The starting design was an antibody Fv set against a carrier domain-containing protein from Novosphingobium sp. Its structures and binding outcomes were all computed rather than measured.

Target: MPMSVDDAMAMFRDLLSELGREETAGRLSADTTVKELDLDSLEILEFLMLVDDRAGVEIEAEESGFDTSVGVLAELISQRSS

Starting design: VH: EVQLVQSGAEVKKPGASVKVSCKASGYTFTLDFIYWVRQAPGQGLEWIGEIALSGSSSNFNEKFKSRATLTVDTSTSTAYLELSSLRSEDTAVYYCARLVQGGYWGQGTLVTVSS VL: DIQMTQSPSSLSASVGDRVTITCKASQNIYSRLAWFQQKPGKAPKGLIYSASYLWSGVPSRFSGSGSGTDFTLTISSLQPEDFATYYCQQYSSTPHTFGQGTKVEIK

A model of the two together, with the target as the first chain:
């Protein structure tokens, strides 16, 4: 199922809400960095696995860092979703 | 392949400080953390805190915030836990871990605090 | 702080038994619950995160379930290497907190 960038952003908001990060979900924009999500290690693990579950996209270690924007991640997911 | 190698056992007197190292080797994962827990003899696990390997983020158990410092030397991929004003109840095995990729743990560092 | 209470504190079982360990949180932690295994003198080992997802390399006889406040770890057919102490741990809020542990012993 192809996913647009906007769909990926909406999915990220849904995932953050599921993690109990409602305020972060509400403020999320394409310019928001991973660092600004303020997730701990187990939350990052959970987030990455939920992205794989829902979009069928595994984000590689080299493709993201704490300075990476959520918009860049959304673009990666949009390009690779099936 | 990730390995975590911790520094050796320490014996300290009350009031002293200890600095435990945890060297991550293998590959670098920029979204990973070094997760720190401790275990007093015969007891369960207690979370101390964690620090991103990039050095960009840290979270602490408030219980330890005034006495604990977490740092990372990014050039050597080595994380450090420093605990000051040691007390006898700080006697424990201190573990570091990386949980995001496969759940890797260091071998543990015994810190003994005795007069 | 969120308190995590495990049941039972210990149990004796034979190889091949189905083992169930429960963990209760003092407040809603959604599905933000991990299970760890620890053998004497060894570091803990991750088994389950997000209540039901297995860490890489964990045998499929381990499974987790639950959400909210009530969680279960199940070992479908206990193996000799499974005799250990098991800890649940919540990561819904800081500080992350562990249950007191459940020791699984040879009958």
């Amino acid at each position: 199922m192809p996913m647009s960038v906007d769909d990926a952003m909406a999915m990220f908001r849904d995932l953050l809400s599921e993690l109990g990060r409602e305020e972060t979900a509400g403020r999320l924009s394409a310019d928001t960095t991973v660092k600004e999500l303020d997730l701990d290690s187990l939350e990052i693990l959970e987030f990455l696995m939920l992205v794989d579950d829902r979009a069928g996209v595994e984000i590689e270690a080299e493709e993201s860092g704490f300075d990476t924007s959520v918009g860049v991640l959304a673009e990666l997911i949009s390009q690779r979703s099936s | 392949e990730v390995q975590l190698v911790q520094s050796g056992a320490e014996v300290k007197k009350p009031g002293a400080s200890v600095k435990v190292s945890c060297k991550a080797s293998g590959y670098t994962f920029t979204l990973d953390f070094i997760y720190w827990v401790r275990q007093a003899p015969g007891q369960g696990l207690e979370w101390i805190g964690e620090i991103a390997l990039s050095g960009s983020s840290s979270n602490f158990n408030e219980k330890f915030k005034s006495r604990a410092t977490l740092t990372v030397d990014t050039s050597t991929s080595t994380a450090y836990l420093e605990l000051s004003s040691l007390r006898s109840e700080d006697t424990a095995v201190y573990y570091c871990a990386r949980l995001v990729q496969g759940g890797y743990w260091g071998q543990g560092t015994l810190v003994t605090v005795s007069s | 702080d969120i308190q995590m209470t495990q049941s039972p504190s210990s149990l004796s079982a034979s190889v091949g038994d189905r083992v169930t360990i429960t963990c209760k949180a003092s407040q809603n932690i959604y599905s933000r619950l991990a299970w760890f295994q620890q053998k004497p003198g060894k570091a803990p080992k991750g088994l389950i995160y997000s209540a039901s997802y297995l860490w890489s390399g964990v045998p499929s006889r381990f499974s987790g379930s639950g959400s909210g406040t009530d969680f279960t770890l199940t070992i479908s057919s206990l193996q000799p290497e499974d005799f250990a102490t098991y800890y649940c741990q919540q990561y819904s809020s800081t500080p992350h907190t562990f249950g007191q542990g459940t020791k699984v012993e040879i009958k």

Numbering runs sequentially along each chain, and residues without a chain label belong to the target. The Fv straddled the target's helix from Ser41 to Glu46. Its heavy-chain loops covered Ser41, Ile44 and the stretch from Ala61 to Phe66, while light-chain residues met Leu19, Glu43, Leu45, Glu46 and Met49. Both chains touched Asp40 and Leu42.

## Mutant 1: heavy-chain 54

The first swap was heavy-chain p.Ser54Ile, and predicted binding held steady. In CDR-H2, serine and isoleucine alike only grazed the target's Phe66, so the greasier side chain apparently found little to bury. Heavy-chain Ser56 gained a hydrogen bond to Lys35, but the starting design stayed.

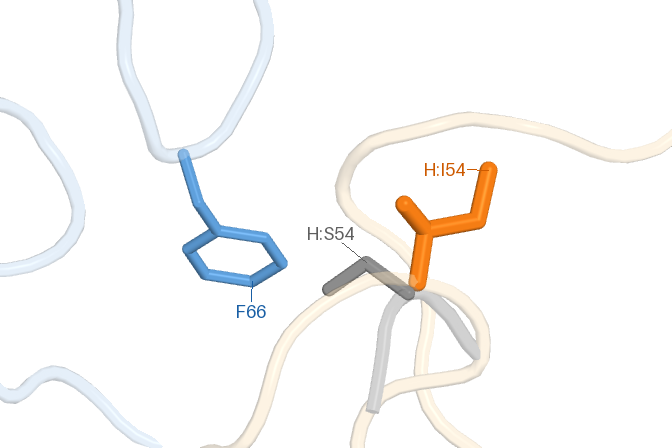
Heavy-chain p.Ser54Ile beside the target's Phe66, with the old side chain gray, the new one orange and target residues blue. Throughout, dashed lines are the polar contacts of just the one model drawn; the text follows the consensus of the predictions, so the two can differ.

## Mutant 2: light-chain 31 and 32

Light-chain p.Ser31Arg + p.Arg32Ser appeared highly beneficial to predicted binding. In CDR-L1, light-chain Arg32 had formed a salt bridge with Glu43 and a hydrogen bond to the Leu19 backbone, but lay near the target's positively charged Arg21. Its serine replacement only brushed Leu19 and Glu46, and the new arginine next door grazed Glu46.

Packing appeared between light-chain Tyr30 and Leu19, light-chain Tyr91 and Glu43, and heavy-chain Tyr27 and Ala61. Relief from repulsion may have let the Fv settle, though neither swap could be credited alone. Both were carried forward.

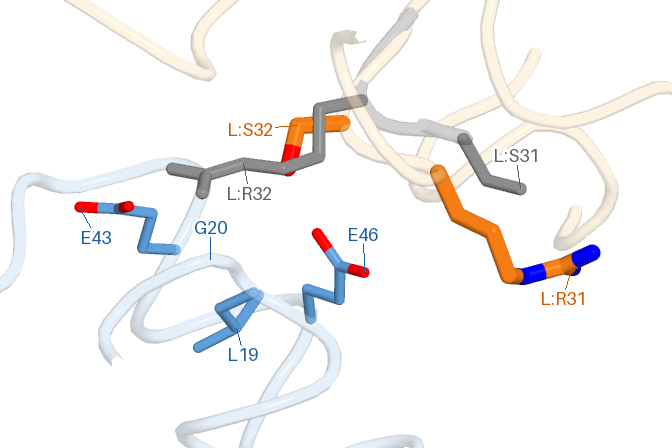
Light-chain p.Ser31Arg + p.Arg32Ser with the target's Leu19, Gly20, Glu43 and Glu46.

## Mutant 3: heavy-chain 33

The model suggested that heavy-chain p.Phe33Arg left affinity far lower than before. This CDR-H1 phenylalanine had rested against Asp40, Ser41, Ile44 and Phe66, whereas the arginine mutant could not be placed reliably. A flexible, charged side chain probably suited this partly hydrophobic patch poorly, despite the nearby acid. Phenylalanine stayed.

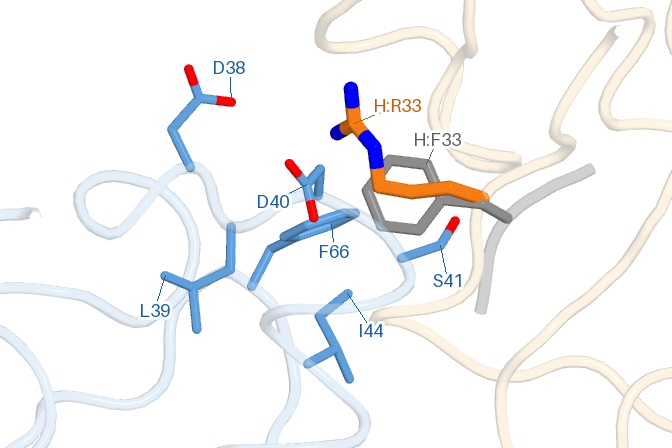
Heavy-chain p.Phe33Arg with the target's Asp40, Ser41, Ile44 and Phe66.

## Mutant 4: light-chain 89

After light-chain p.Gln89Met, the Fv was predicted to bind more loosely. Both side chains at this CDR-L3 position made only glancing contact with the target's Leu42, so the contacts did not explain the decline. The swap was dropped.

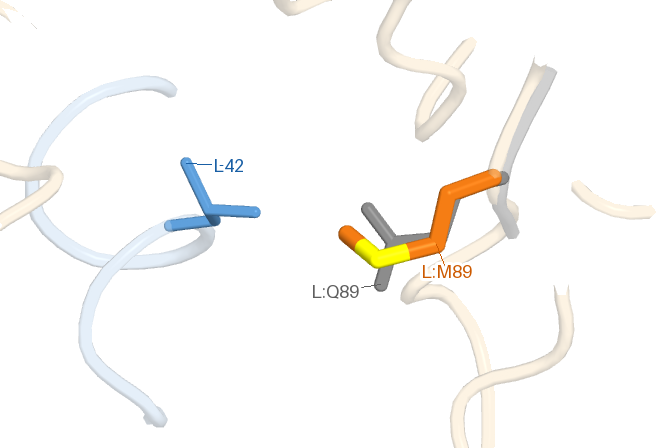
Light-chain p.Gln89Met near the target's Leu42.

## Mutant 5: light-chain 31

In predicted binding, light-chain p.Arg31Trp made the Fv inferior to the best design so far. Arginine had skimmed Glu46, while tryptophan leaned on Glu18 instead. A positive charge may have been more useful than a ring between these acidic residues, and arginine was retained.

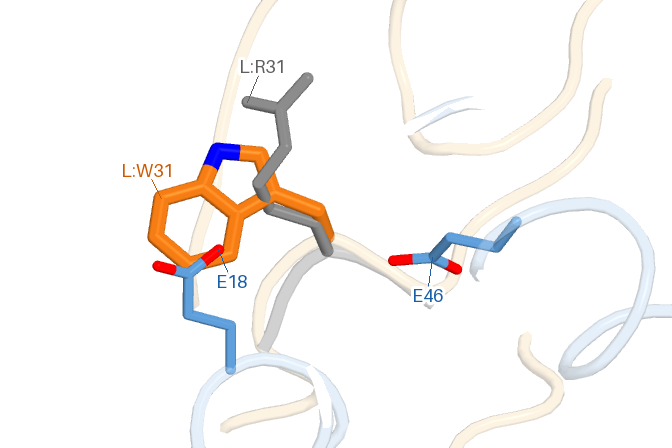
Light-chain p.Arg31Trp with the target's Glu18 and Glu46.

## Mutant 6: heavy-chain 100

This mutant carried heavy-chain p.Val100Leu, which far outperformed the best design so far in modelled binding. The CDR-H3 valine had been packing only against Ser41. Leucine, one carbon longer, also reached Ile44 and Leu45, plausibly filling space over the helix's hydrophobic face.

Heavy-chain Phe29 and Gln101 picked up Glu62, and heavy-chain Leu31 reached Val34, although heavy-chain Tyr27 left Ala61. The leucine was carried forward.

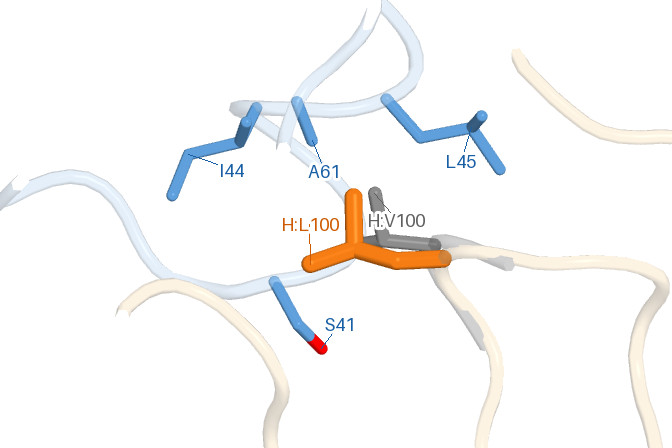
Heavy-chain p.Val100Leu with the target's Ser41, Ile44, Leu45 and Ala61.

## Mutant 7: heavy-chain 29 and light-chain 49

Next came heavy-chain p.Phe29Leu + light-chain p.Tyr49Trp, and predicted binding worsened sharply. The smaller CDR-H1 residue held Ala61 but lost Glu62. In the light-chain framework, tryptophan covered Leu45, Glu46 and Met49 just as tyrosine had, adding bulk without new partners. Heavy-chain Leu100 also slipped off Ile44. Either swap could have been responsible, and neither was kept.

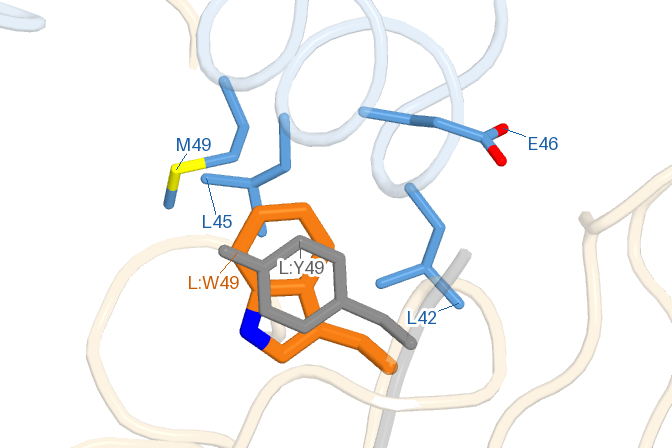
Light-chain p.Tyr49Trp with the target's Leu42, Leu45, Glu46 and Met49.

## Mutant 8: heavy-chain 31

Heavy-chain p.Leu31Tyr appeared severely detrimental to modelled binding. The CDR-H1 leucine had nestled among Val34, Ser64, Gly65 and Phe66. Tyrosine kept the last two but shifted toward Ala61 and Glu62, hydrogen bonding to the latter's backbone.

Heavy-chain Phe29 lost Ala61, and heavy-chain Ser56 and Ser57 lost Phe66. The ring was probably too large for the leucine's niche and unsettled its neighbours. Leucine stayed.

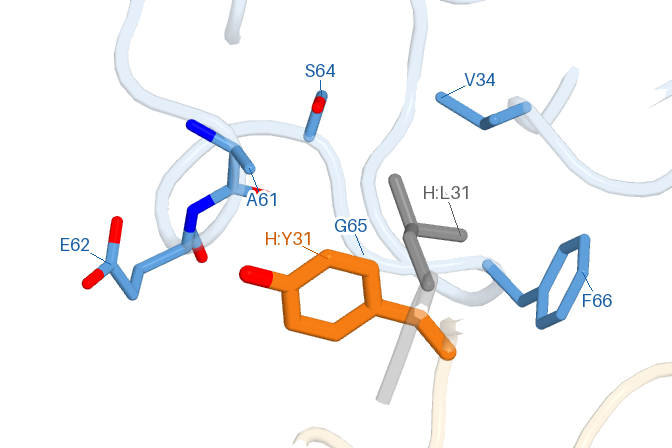
Heavy-chain p.Leu31Tyr with the target's Val34, Ala61, Glu62 and Ser64 to Phe66.

## Mutant 9: light-chain 94

The model suggested that light-chain p.Thr94Arg raised affinity. Threonine had made no lasting contact from this CDR-L3 position. Arginine reached the target's acidic loop, forming salt bridges with Asp38 and Asp40 and a hydrogen bond to the Asp38 backbone.

Heavy-chain Asn59 also gained a hydrogen bond to Asp40, while heavy-chain Phe33 lost Ile44. The new arginine lay near Arg21, but pairing with the acids seemingly outweighed that repulsion. The swap was carried forward.

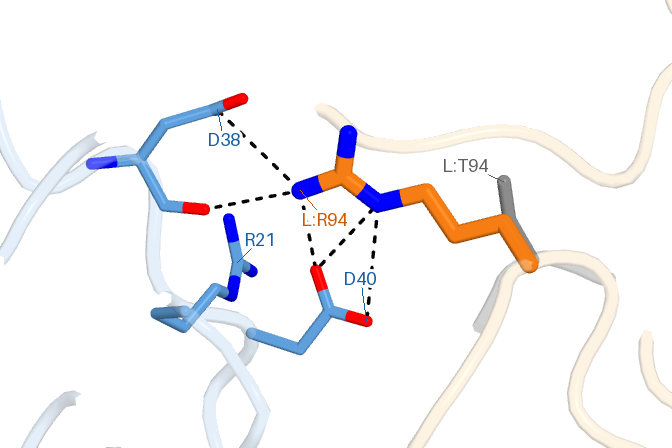
Light-chain p.Thr94Arg with the target's Arg21, Asp38 and Asp40.

## Mutant 10: heavy-chain 33 and light-chain 30

After heavy-chain p.Phe33Leu + light-chain p.Tyr30Pro, the Fv was expected to bind much more loosely. Leucine preserved the contacts with Ser41 and Phe66. Proline, however, hardly reached Glu18, where the CDR-L1 tyrosine had spread across Glu18, Leu19 and Gly20. That lost cover was a plausible cause, but so was the missing heavy-chain ring. Both swaps were discarded.

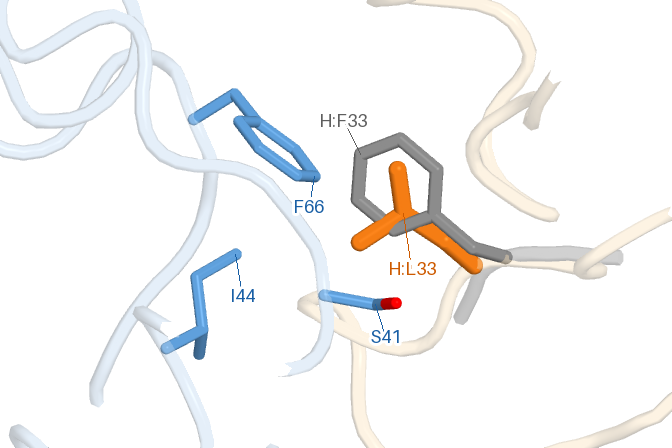
Heavy-chain p.Phe33Leu with the target's Ser41, Ile44 and Phe66.

## Mutant 11: heavy-chain 100 and light-chain 91

Heavy-chain p.Leu100Val + light-chain p.Tyr91Arg left the Fv far inferior to the best design so far in predicted binding. Returning to valine gave up Ile44. The CDR-L3 tyrosine had packed against Leu42, Glu43 and Glu46 and hydrogen bonded to Glu46, whereas arginine kept only Leu42 and formed a salt bridge with Asp40.

Heavy-chain Glu50 also lost its hydrogen bonds to Ser41. This mutant could not separate the two effects, and both swaps were dropped.

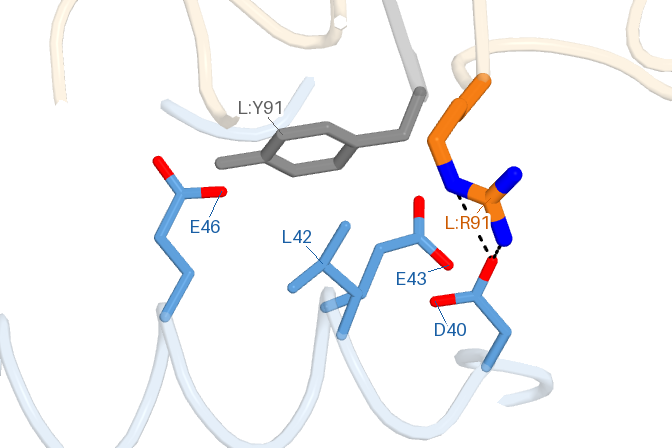
Light-chain p.Tyr91Arg with the target's Asp40, Leu42, Glu43 and Glu46.

## Mutant 12: heavy-chain 35 and 99

Here the Fv carried heavy-chain p.Tyr35Trp + p.Leu99Phe, which fell far short of the best design so far in computed binding. Both positions, in CDR-H1 and CDR-H3, touched Leu42 before and after, and tryptophan added a hydrogen bond to Ser41. Heavy-chain Glu50 meanwhile lost its bond to the Ser41 backbone. Two larger side chains may have crowded Leu42, and neither was kept.

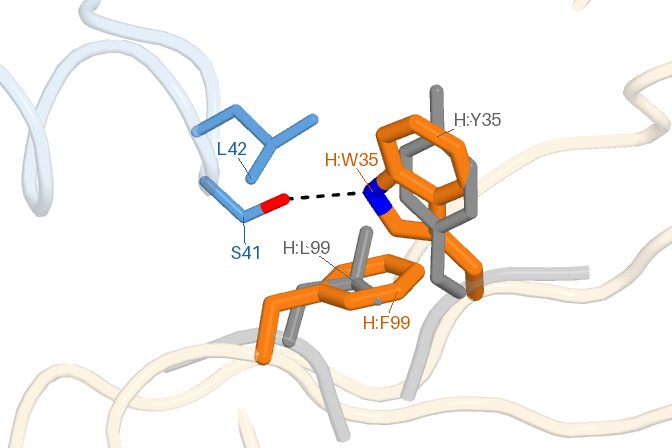
Heavy-chain p.Tyr35Trp + p.Leu99Phe with the target's Ser41 and Leu42.

## Mutant 13: light-chain 91

The swap here was light-chain p.Tyr91His, and predicted binding worsened. Histidine still touched Leu42 but lost Glu43 and Glu46, including the hydrogen bond. Heavy-chain Tyr35 also came off Leu42, and light-chain Tyr49 off Glu46. The shorter ring seemingly could not span this part of the helix, so tyrosine stayed.

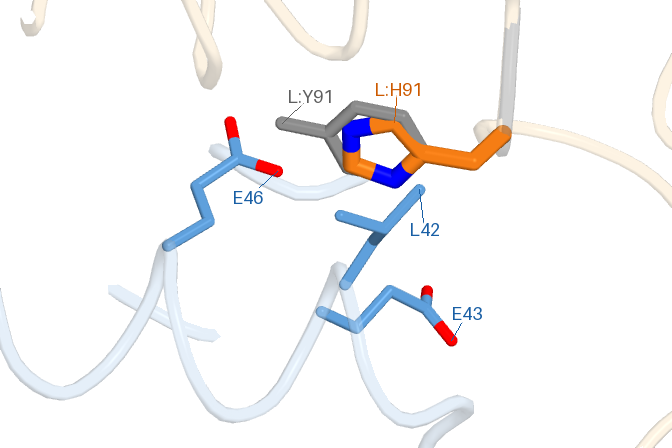
Light-chain p.Tyr91His with the target's Leu42, Glu43 and Glu46.

## Mutant 14: heavy-chain 35

Heavy-chain p.Tyr35Trp alone appeared strongly detrimental to predicted binding. Tryptophan again kept Leu42 and added a hydrogen bond to Ser41. Across the interface, light-chain Ser32 lost its hydrogen bond to Glu46, and light-chain Tyr91 stopped packing there.

The larger ring may have shifted how the helix sat between the chains. It needed no help from heavy-chain p.Leu99Phe to cause a large predicted loss, and it was dropped.

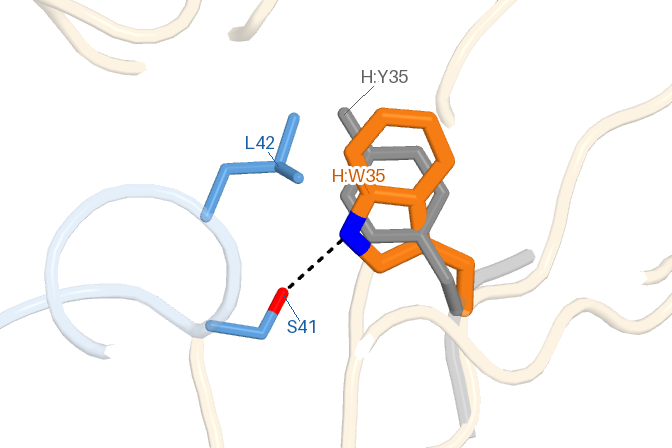
Heavy-chain p.Tyr35Trp with the target's Ser41 and Leu42.

## Mutant 15: light-chain 91

The model suggested that light-chain p.Tyr91Arg by itself left affinity much lower. Arginine again traded Glu43 and Glu46 for a salt bridge with Asp40, and heavy-chain Glu50 again lost its bonds to Ser41.

Asp40 already had several partners, so another perhaps added little while disturbing that network. As with histidine, the tyrosine's hold on Glu46 went unreplaced, and the swap was discarded.

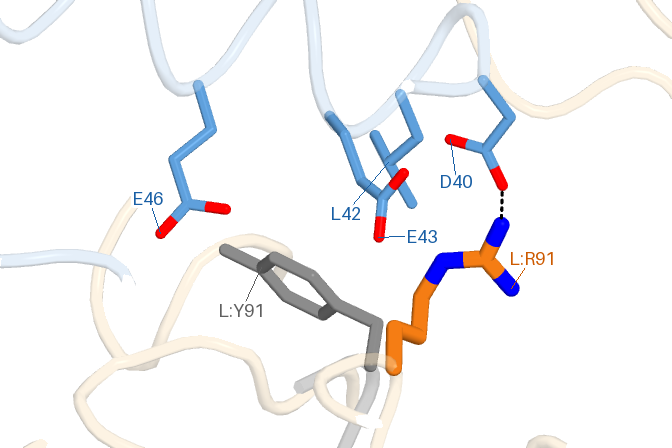
Light-chain p.Tyr91Arg, as a single swap, with the target's Asp40, Leu42, Glu43 and Glu46.

## Mutant 16: heavy-chain 33

After heavy-chain p.Phe33Trp, the Fv was expected to bind about as before. Tryptophan lay against Ser41 and Phe66, as phenylalanine had. Set beside the arginine result, this suggested a site that welcomed aromatic rings without rewarding extra size. Phenylalanine stayed.

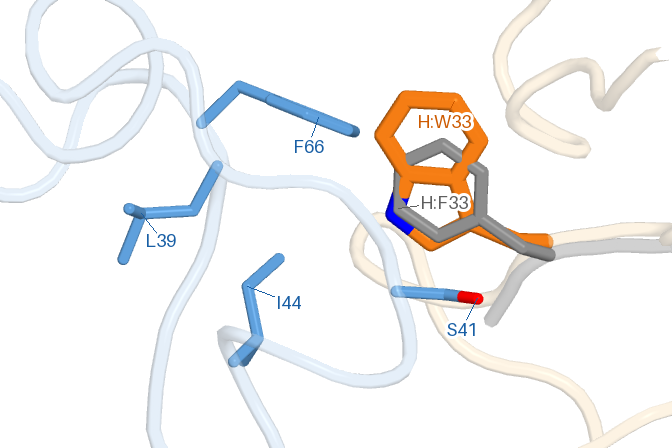
Heavy-chain p.Phe33Trp with the target's Leu39, Ser41, Ile44 and Phe66.

## Mutant 17: heavy-chain 59 and 99

In modelled binding, heavy-chain p.Asn59Tyr + p.Leu99Gly made the Fv inferior to the best design so far. The CDR-H2 tyrosine exchanged a hydrogen bond to Asp40 for one to Asp38 and packed along Asp38, Leu39 and Asp40. Glycine only brushed Ser41 and Leu42, where leucine had packed on Leu42, and heavy-chain Tyr35 lost Leu42 too.

Uncovering that hydrophobic residue may have outweighed the new contacts, though neither swap was tested alone. Both were dropped.

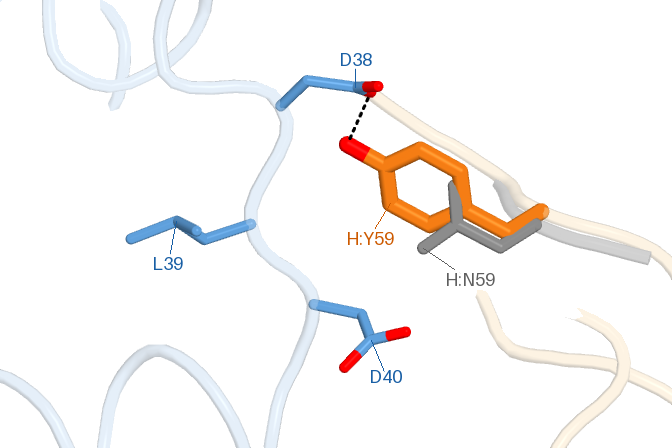
Heavy-chain p.Asn59Tyr with the target's Asp38, Leu39 and Asp40.

## What this target wants from a binder

The best design overall was mutant 9, combining heavy-chain p.Val100Leu with light-chain p.Ser31Arg + p.Arg32Ser + p.Thr94Arg. Its interface was modelled with confidence, and it was predicted to bind far better than the start.

Final design: VH: EVQLVQSGAEVKKPGASVKVSCKASGYTFTLDFIYWVRQAPGQGLEWIGEIALSGSSSNFNEKFKSRATLTVDTSTSTAYLELSSLRSEDTAVYYCARLLQGGYWGQGTLVTVSS VL: DIQMTQSPSSLSASVGDRVTITCKASQNIYRSLAWFQQKPGKAPKGLIYSASYLWSGVPSRFSGSGSGTDFTLTISSLQPEDFATYYCQQYSSRPHTFGQGTKVEIK

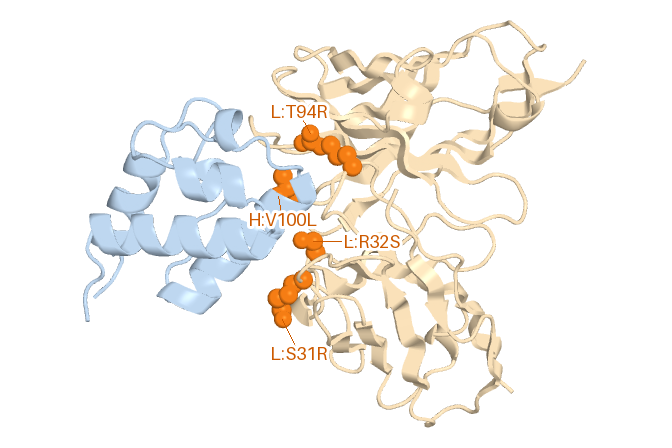
The whole final complex, with the target pale blue, the binder pale orange and side chains that differ from the start as orange spheres.

The predictions favored closely fitted hydrophobic cover on the target's central helix: heavy-chain Leu100 over Ile44 and Leu45, with heavy-chain Tyr35 and Leu99 around Leu42. Light-chain Tyr91 supplied both a ring for Leu42 and a hydroxyl for Glu46. Near Phe66, they favored leucine at heavy-chain 31 and phenylalanine or tryptophan at heavy-chain 33. The flanking rings of heavy-chain Phe29 and light-chain Tyr30 also looked worth keeping, though they were only changed in pairs.

Positive charge was favored in particular places: at light-chain 94, facing Asp38 and Asp40, and at light-chain 31 paired with a small serine at 32. The predictions argued against arginine in place of the rings at heavy-chain 33 or light-chain 91, and against bulkier side chains at heavy-chain 31 or 35. A new hydrogen bond or salt bridge was generally a poor trade when it unsettled the existing contacts around Ser41, Glu46 or Phe66.